# Tuning an antibody Fv against flagellar protein FlbD

Target, FlbD from Bacillota (residues unprefixed): MIQLTRINGKAFTLNALLIEQVEALPDTTISLTTGKKIIVKDTEYEVTKKTRAFYKEIGLFASNMTEKGAQDV

Starting Fv (chains H: and L:, each numbered sequentially): VH: EVQLVQSGAEVKKPGESLKISCKGSGYSLTDLYIGWVRQMPGKGLEWMGIISIENSKIRYSPSFQGQVTISADKSITTAYLQWSSLKASDTAMYYCARIRPSRNFDYWGQGTLVTVSS VL: DIVMTQTPLSSPVTLGQPASISCRSSQSVDDLLGDSILSWLQQRPGQPPRLLIYDGSNRASGVPDRFSGSGAGTDFTLKISRVEAEDVGVYYCMQYFQHPYTFGGGTKVEIK

Modelled complex:
Amino acid sequence: MIQLTRINGKAFTLNALLIEQVEALPDTTISLTTGKKIIVKDTEYEVTKKTRAFYKEIGLFASNMTEKGAQDV
Amino acid sequence: EVQLVQSGAEVKKPGESLKISCKGSGYSLTDLYIGWVRQMPGKGLEWMGIISIENSKIRYSPSFQGQVTISADKSITTAYLQWSSLKASDTAMYYCARIRPSRNFDYWGQGTLVTVSS
Amino acid sequence: DIVMTQTPLSSPVTLGQPASISCRSSQSVDDLLGDSILSWLQQRPGQPPRLLIYDGSNRASGVPDRFSGSGAGTDFTLKISRVEAEDVGVYYCMQYFQHPYTFGGGTKVEIK
Repeated sequence: MIQLTRINGKAFTLNALLIEQVEALPDTTISLTTGKKIIVKDTEYEVTKKTRAFYKEIGLFASNMTEKGAQDV
Repeated sequence: EVQLVQSGAEVKKPGESLKISCKGSGYSLTDLYIGWVRQMPGKGLEWMGIISIENSKIRYSPSFQGQVTISADKSITTAYLQWSSLKASDTAMYYCARIRPSRNFDYWGQGTLVTVSS
Repeated sequence: DIVMTQTPLSSPVTLGQPASISCRSSQSVDDLLGDSILSWLQQRPGQPPRLLIYDGSNRASGVPDRFSGSGAGTDFTLKISRVEAEDVGVYYCMQYFQHPYTFGGGTKVEIK
């Protein structure tokens, strides 16, 4: 779950696995895999950053685990 | 104070090219998006498209895709609307408007009247 | 494209009386959380459009409180509680929920 802000200023949480697309032009629009849309005050960068952090927490970016045994030179 | 100043009125013949401008000025122009709106004589408002001044990302209304070119020059905070070959049906008032992520359409240019006649 | 339909086309009103303008969209312009992504614009004769109401019900800076926006989903209303001479013009609703943005056809407010 990631915490985002509605247009009215209230916080809410979103299952980031449901995000299909994020685009700001100019309002940040989150298109969900369900076909629904959410407009947020968070910037496209902020949503992307929170989503990447969430994916790391749940292990979707397994490269850190894979690279632990192989050192970069 | 934020202002949008458009280029002056144009009288053209069919087949001629044209580029009109919308220059923003003011203290804070961060996250500047410029939308273009057409108003044909005696008619309502029509959405043409939007451009981000910062990164030149564009979205056209389908009705105007391929009919006009929207562009920007970030260094002078200016958006442009351009025709390669004008038609009489392009006769209209053209407005630009600032669009912000948290407040849309809060500043409008004064309009540019384009008249295309033989 | 989301089609925006305004009624009435023309609203002649007596000075000091209320006016009410309707805007209906072909599909909801509310996001999943119920925020309405719709604005109202005023165009006085010979002038560019001016923002009155954004996000369904918020008055823009400098807009008198006699203007109010209400509604949700597909049905929205702009009200002028007491029409003044300076309120003559054409009023447009506009959705910016999804591209392409679309305008209503306009409602002309005039003093009878």

All structures and binding outcomes here were predicted by computer, and none was measured experimentally.

## Variant 1

The changes were H:K57→R, H:I99→M and L:H99→Q. H:K57 had salt-bridged E23 and touched L25, H:I99 had rested on P26, and L:H99 had hydrogen-bonded to the L25 backbone. The variant scored level with the starting design, which remained the current lead. The arginine traded E23 for E44 while the other replacements kept their contacts, suggesting an even exchange.

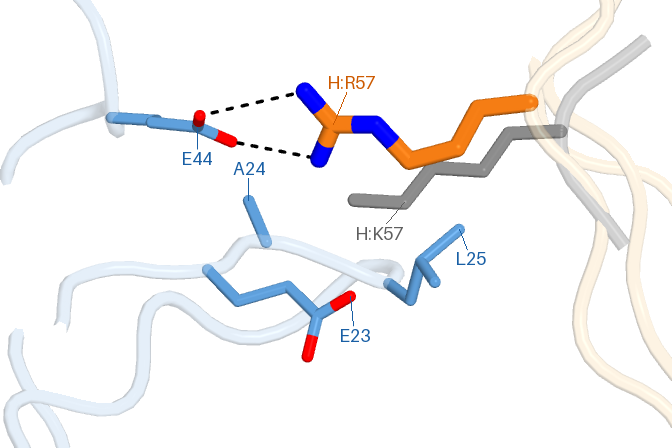
H:K57→R near E23, L25 and E44, with the old side chain gray, the new one orange and target residues blue. The close-ups each come from a single predicted structure, whose polar contacts are dashed; the text counts only contacts that most of the models share.

## Variant 2

H:R59→H and L:D35→Q replaced salt-bridge partners of E23 and R6, respectively. L:D31→F replaced a residue that touched I38 and hydrogen-bonded to the I39 backbone. The model rated binding far less likely. No reliable complex emerged, though losing complementary charges was a plausible cause.

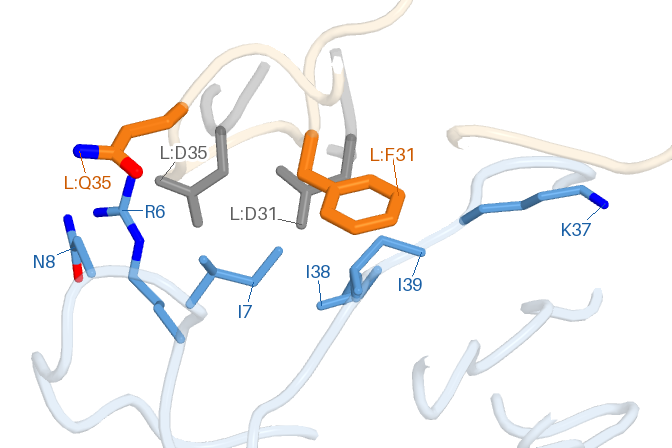
L:D31→F and L:D35→Q near R6, I38 and I39, overlaid on the current lead's pose.

## Variant 3

L:D31→N, L:I37→L and L:F97→W all altered residues lying against I39, with L:F97 also covering K37. This variant scored far below the current lead. Its placement was uncertain, so contacts could not explain why such conservative changes cost so much.

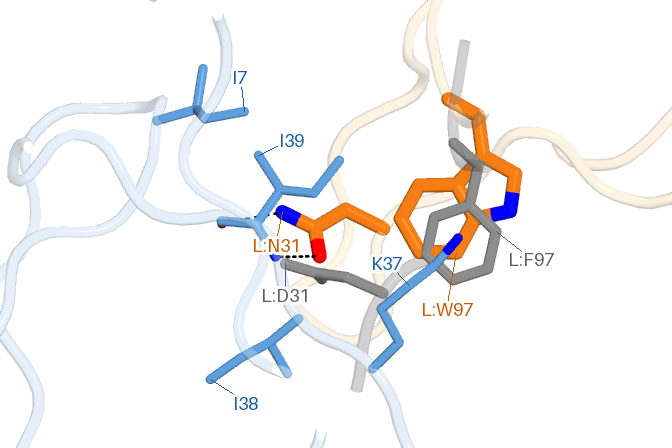
L:D31→N and L:F97→W beside K37, I38 and I39.

## Variant 4

H:I50→L, against L25 and P26, came with L:D31→M at I39, plus H:R100→K and H:S102→H at the fringe of D27. A much weaker binder was expected. There was no dependable structure, but methionine's side chain could hardly have reproduced the aspartate's hydrogen bond.

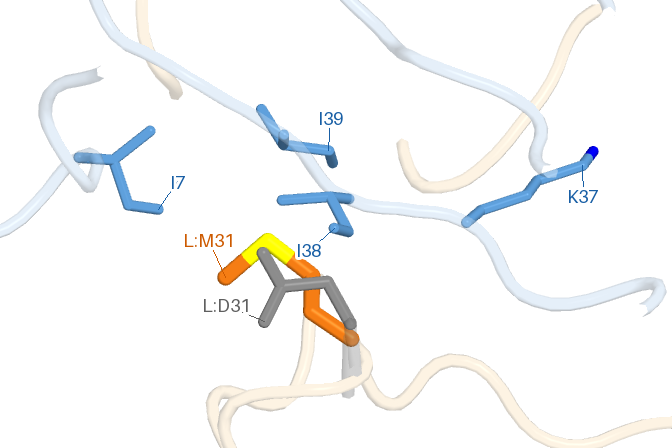
L:D31→M beside K37, I38 and I39.

## Variant 5

H:K57→R and L:H99→Q revisited the E23 and L25 contacts. H:N104→G removed a side chain hydrogen-bonded to D27, and L:I37→F enlarged one touching I39. The combination scored below the current lead. The phenylalanine added I7, and the arginine reached E44 and the A24 backbone. Losing the D27 bond and H:K57's bridge to E23 may have outweighed these gains.

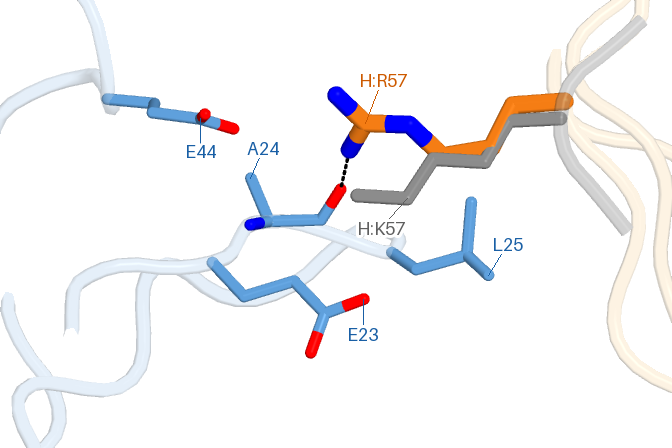
H:K57→R among E23, A24, L25 and E44.

## Variant 6

Larger side chains entered through H:P101→L at P26, L:D35→W at the R6 salt bridge, and L:I37→W and L:F97→Y at I39. By the model, this variant was far less likely to bind. It found no convincing pose, leaving crowding and the lost charge as possible reasons.

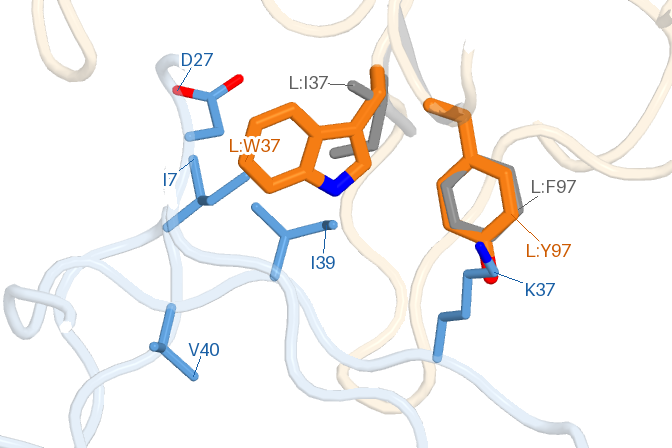
L:F97→Y and L:I37→W near I7, K37 and I39, overlaid on the current lead's pose.

## Variant 7

L:L33→D put a charge where leucine had nestled against R6, F12 and I38. H:N104→H and L:D31→A replaced hydrogen-bond partners of D27 and I39, and L:F97→Y altered the ring over K37 and I39. Predicted binding weakened. The F12 contact and those hydrogen bonds disappeared, and packing around P26 thinned. A new H:R100 salt bridge to D27 apparently could not compensate.

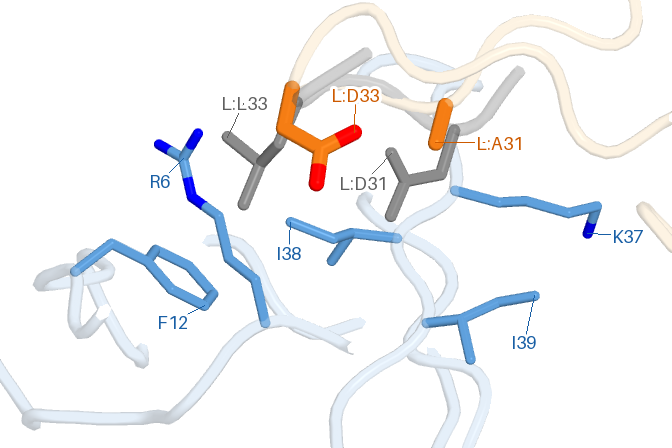
L:L33→D and L:D31→A near R6, F12, I38 and I39.

## Variant 8

H:P101→T and L:I37→F altered contacts with P26 and I39. L:Y96→R replaced a residue grazing D27, and L:Y101→L one bonded to the L25 backbone. The result scored about even with the current lead and was not kept. The arginine bridged to D27 and the phenylalanine reached I7, perhaps offsetting looser P26 packing and lost bonds to L25, E23 and D27.

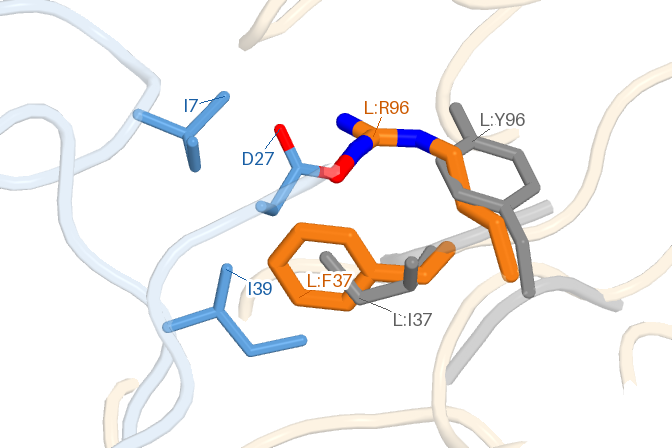
L:I37→F and L:Y96→R near I7, D27 and I39.

## Variant 9

H:Y33→F removed a hydroxyl from the ring on L25 and P26, H:R100→K altered a marginal neighbor of P26 and D27, and L:I37→F enlarged the residue on I39. Expected to be a stronger binder, this variant became the current lead. H:F33 kept its contacts and L:F37 added I7, although L:D31 stopped packing against I39. Broader hydrophobic coverage may have helped, but L:F37 had not rescued variants 5 or 8.

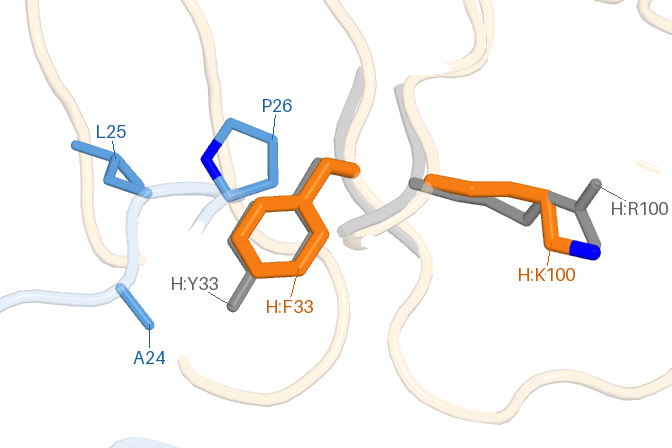
H:Y33→F and H:R100→K near A24, L25 and P26.

## Variant 10

H:F33→L and H:I99→M altered residues on P26, H:I58→W one grazing L25, and L:D35→T one bridging R6 and touching I7. The variant scored far below the current lead. With no trustworthy pose, the missing ring and charge were only suspects.

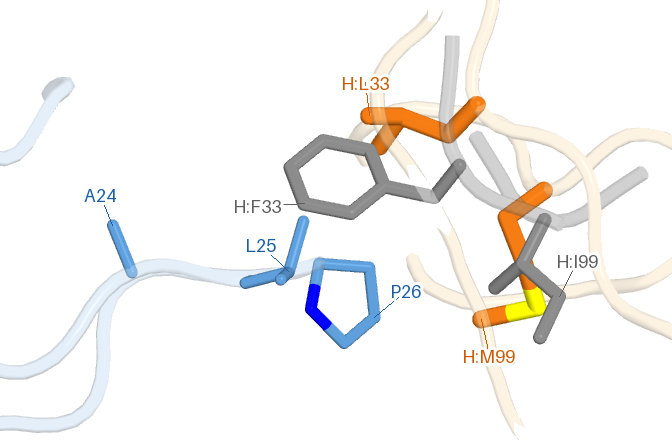
H:F33→L and H:I99→M near L25 and P26.

## Variant 11

H:F33→V removed the ring on L25 and P26, L:F97→S removed the one on K37 and I39, and L:Q98→Y replaced a residue skimming K37. Much weaker binding was predicted. Valine kept its neighbors, serine hydrogen-bonded to K37 and tyrosine leaned on it, but H:I50 left P26. The smaller side chains probably buried less nonpolar surface.

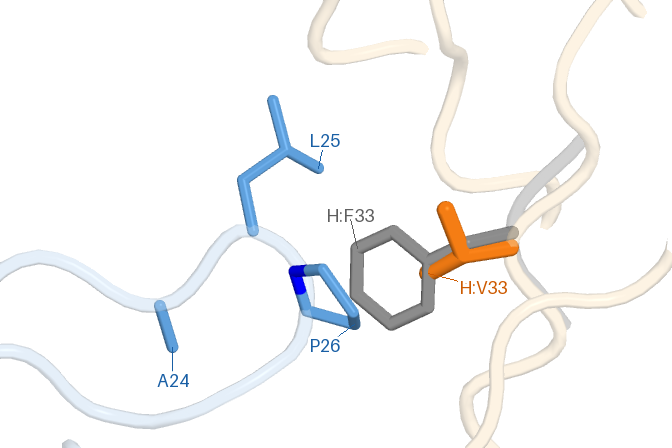
H:F33→V beside A24, L25 and P26.

## Variant 12

H:I99→V shortened a residue on P26, L:D31→W and L:L33→F enlarged neighbors of I38, and L:H99→N replaced a partner of the L25 backbone. Binding became far less likely, by the model. The complex was unresolved, though bulky rings may have fitted poorly beside I38.

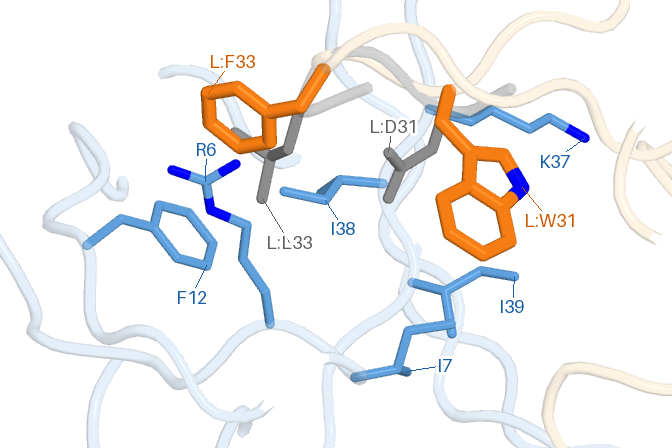
L:L33→F and L:D31→W near R6, F12, I38 and I39.

## Variant 13

H:I99→M, on P26, accompanied L:F37→L, on I7 and I39, and H:F105→E, which had no stable target contact. This variant scored above the current lead and replaced it. Methionine and leucine preserved their contacts, and the glutamate made none. L:Y101 gained P26 while L:F97 lost I39. A better fit around P26 was possible, but no single change could be credited.

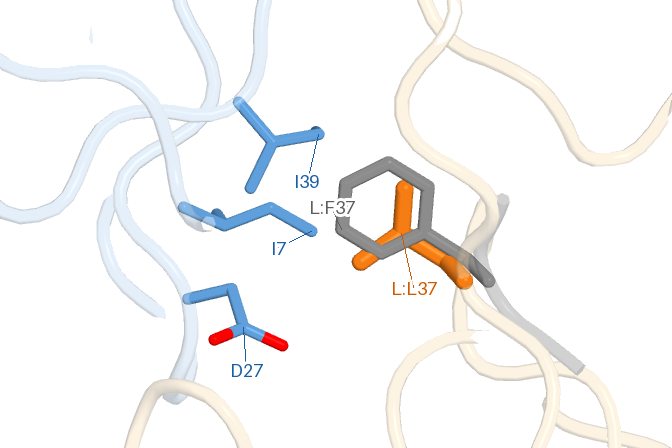
L:F37→L near I7, D27 and I39.

## Variant 14

L:L33→T and L:F97→D put polar groups where nonpolar ones had met F12 and K37, respectively. L:H99→W and L:Y101→M replaced hydrogen-bond partners of the L25 backbone. The variant was expected to be a far weaker binder. Its geometry was unreliable, but it may have lost packing and backbone anchoring together.

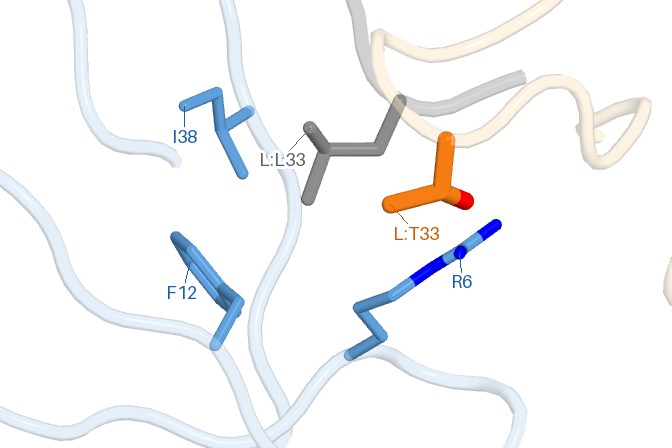
L:L33→T near R6, F12 and I38, overlaid on the current lead's pose.

## Variant 15

H:K57→R, at the E23 salt bridge, joined H:E54→Y, H:N104→G and H:D106→I, whose positions lacked lasting target contacts in the current lead. The model made this variant more likely to bind, and all its changes were carried forward.

The arginine bridged both E23 and E44, touched L25 and hydrogen-bonded to the A24 backbone. The other new residues made no stable contact, but H:P101 and H:S102 engaged D27, and H:S102 met I7. Arginine's broad charged group may have paid off here because it retained E23, unlike in variants 1 and 5, although its effect was not isolated.

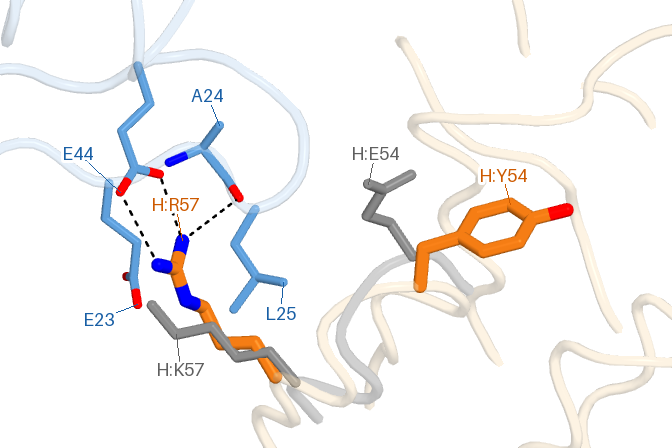
H:K57→R and H:E54→Y near E23, A24, L25 and E44.

## Variant 16

L:D31→Y replaced the partner of the I39 backbone, while L:G34→N and L:S36→I altered residues brushing R6 and I7. The variant scored far below the current lead. Tyrosine lay along K37, I38 and I39 without the hydrogen bond. L:D30 gained bonds to K36 and K37, but L:L37 and L:D55 left I7 and L:F97 left K37, suggesting an unfavorable loop shift.

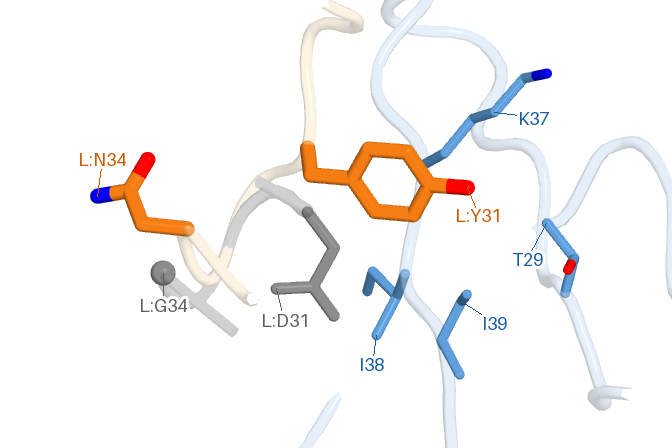
L:D31→Y and L:G34→N near K37, I38 and I39.

## Variant 17

L:D31→G removed the side chain bonded to I39, L:L32→N altered one on K36 and I38, and L:D55→S shortened one on I7. The prediction was a much weaker binder. Asparagine added a hydrogen bond to K37 but lost I38, while glycine and serine scarcely reached the target. Reduced packing and the missing I39 bond probably dominated.

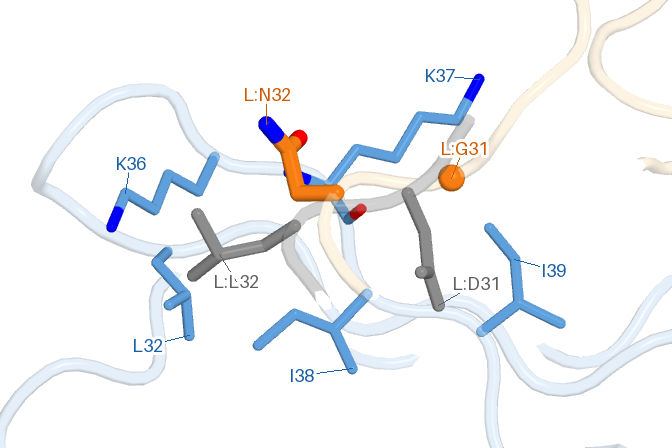
L:L32→N and L:D31→G near K36, K37, I38 and I39.

## What the predictions favored

Variant 15 was the best design and scored far above the start. It carried H:Y33→F, H:E54→Y, H:K57→R, H:I99→M, H:R100→K, H:N104→G, H:F105→E, H:D106→I and L:I37→L.

Final sequence: VH: EVQLVQSGAEVKKPGESLKISCKGSGYSLTDLFIGWVRQMPGKGLEWMGIISIYNSRIRYSPSFQGQVTISADKSITTAYLQWSSLKASDTAMYYCARMKPSRGEIYWGQGTLVTVSS VL: DIVMTQTPLSSPVTLGQPASISCRSSQSVDDLLGDSLLSWLQQRPGQPPRLLIYDGSNRASGVPDRFSGSGAGTDFTLKISRVEAEDVGVYYCMQYFQHPYTFGGGTKVEIK

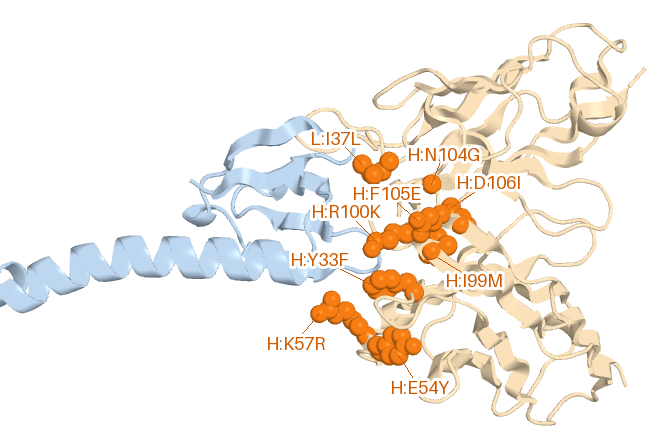
The final complex, with the target pale blue, the binder pale orange and side chains differing from the start as orange spheres.

The predictions favored nonpolar cover over the L25–P26 loop, from an aromatic H:F33 together with H:I50, H:M99 and H:P101, while L:H99 and L:Y101 hydrogen-bonded to its backbone. Nearby acids suited complementary partners: H:R57 for E23 and E44, H:R59 for E23, and a small polar H:S102 for D27.

Along the K36–I39 strand and neighboring R6, I7 and F12, they favored L:D31 for its hydrogen bond, leucines at L:32 and L:33, acidic L:D35 opposite R6, a hydrophobic residue at L:37 and phenylalanine at L:97.

Every variant replacing L:D31, L:L33, L:D35 or L:F97, or removing the ring at H:33, scored lower. Because changes always came in groups, individual blame remained uncertain, but the predictions favored leaving those light-chain residues alone and keeping H:33 aromatic.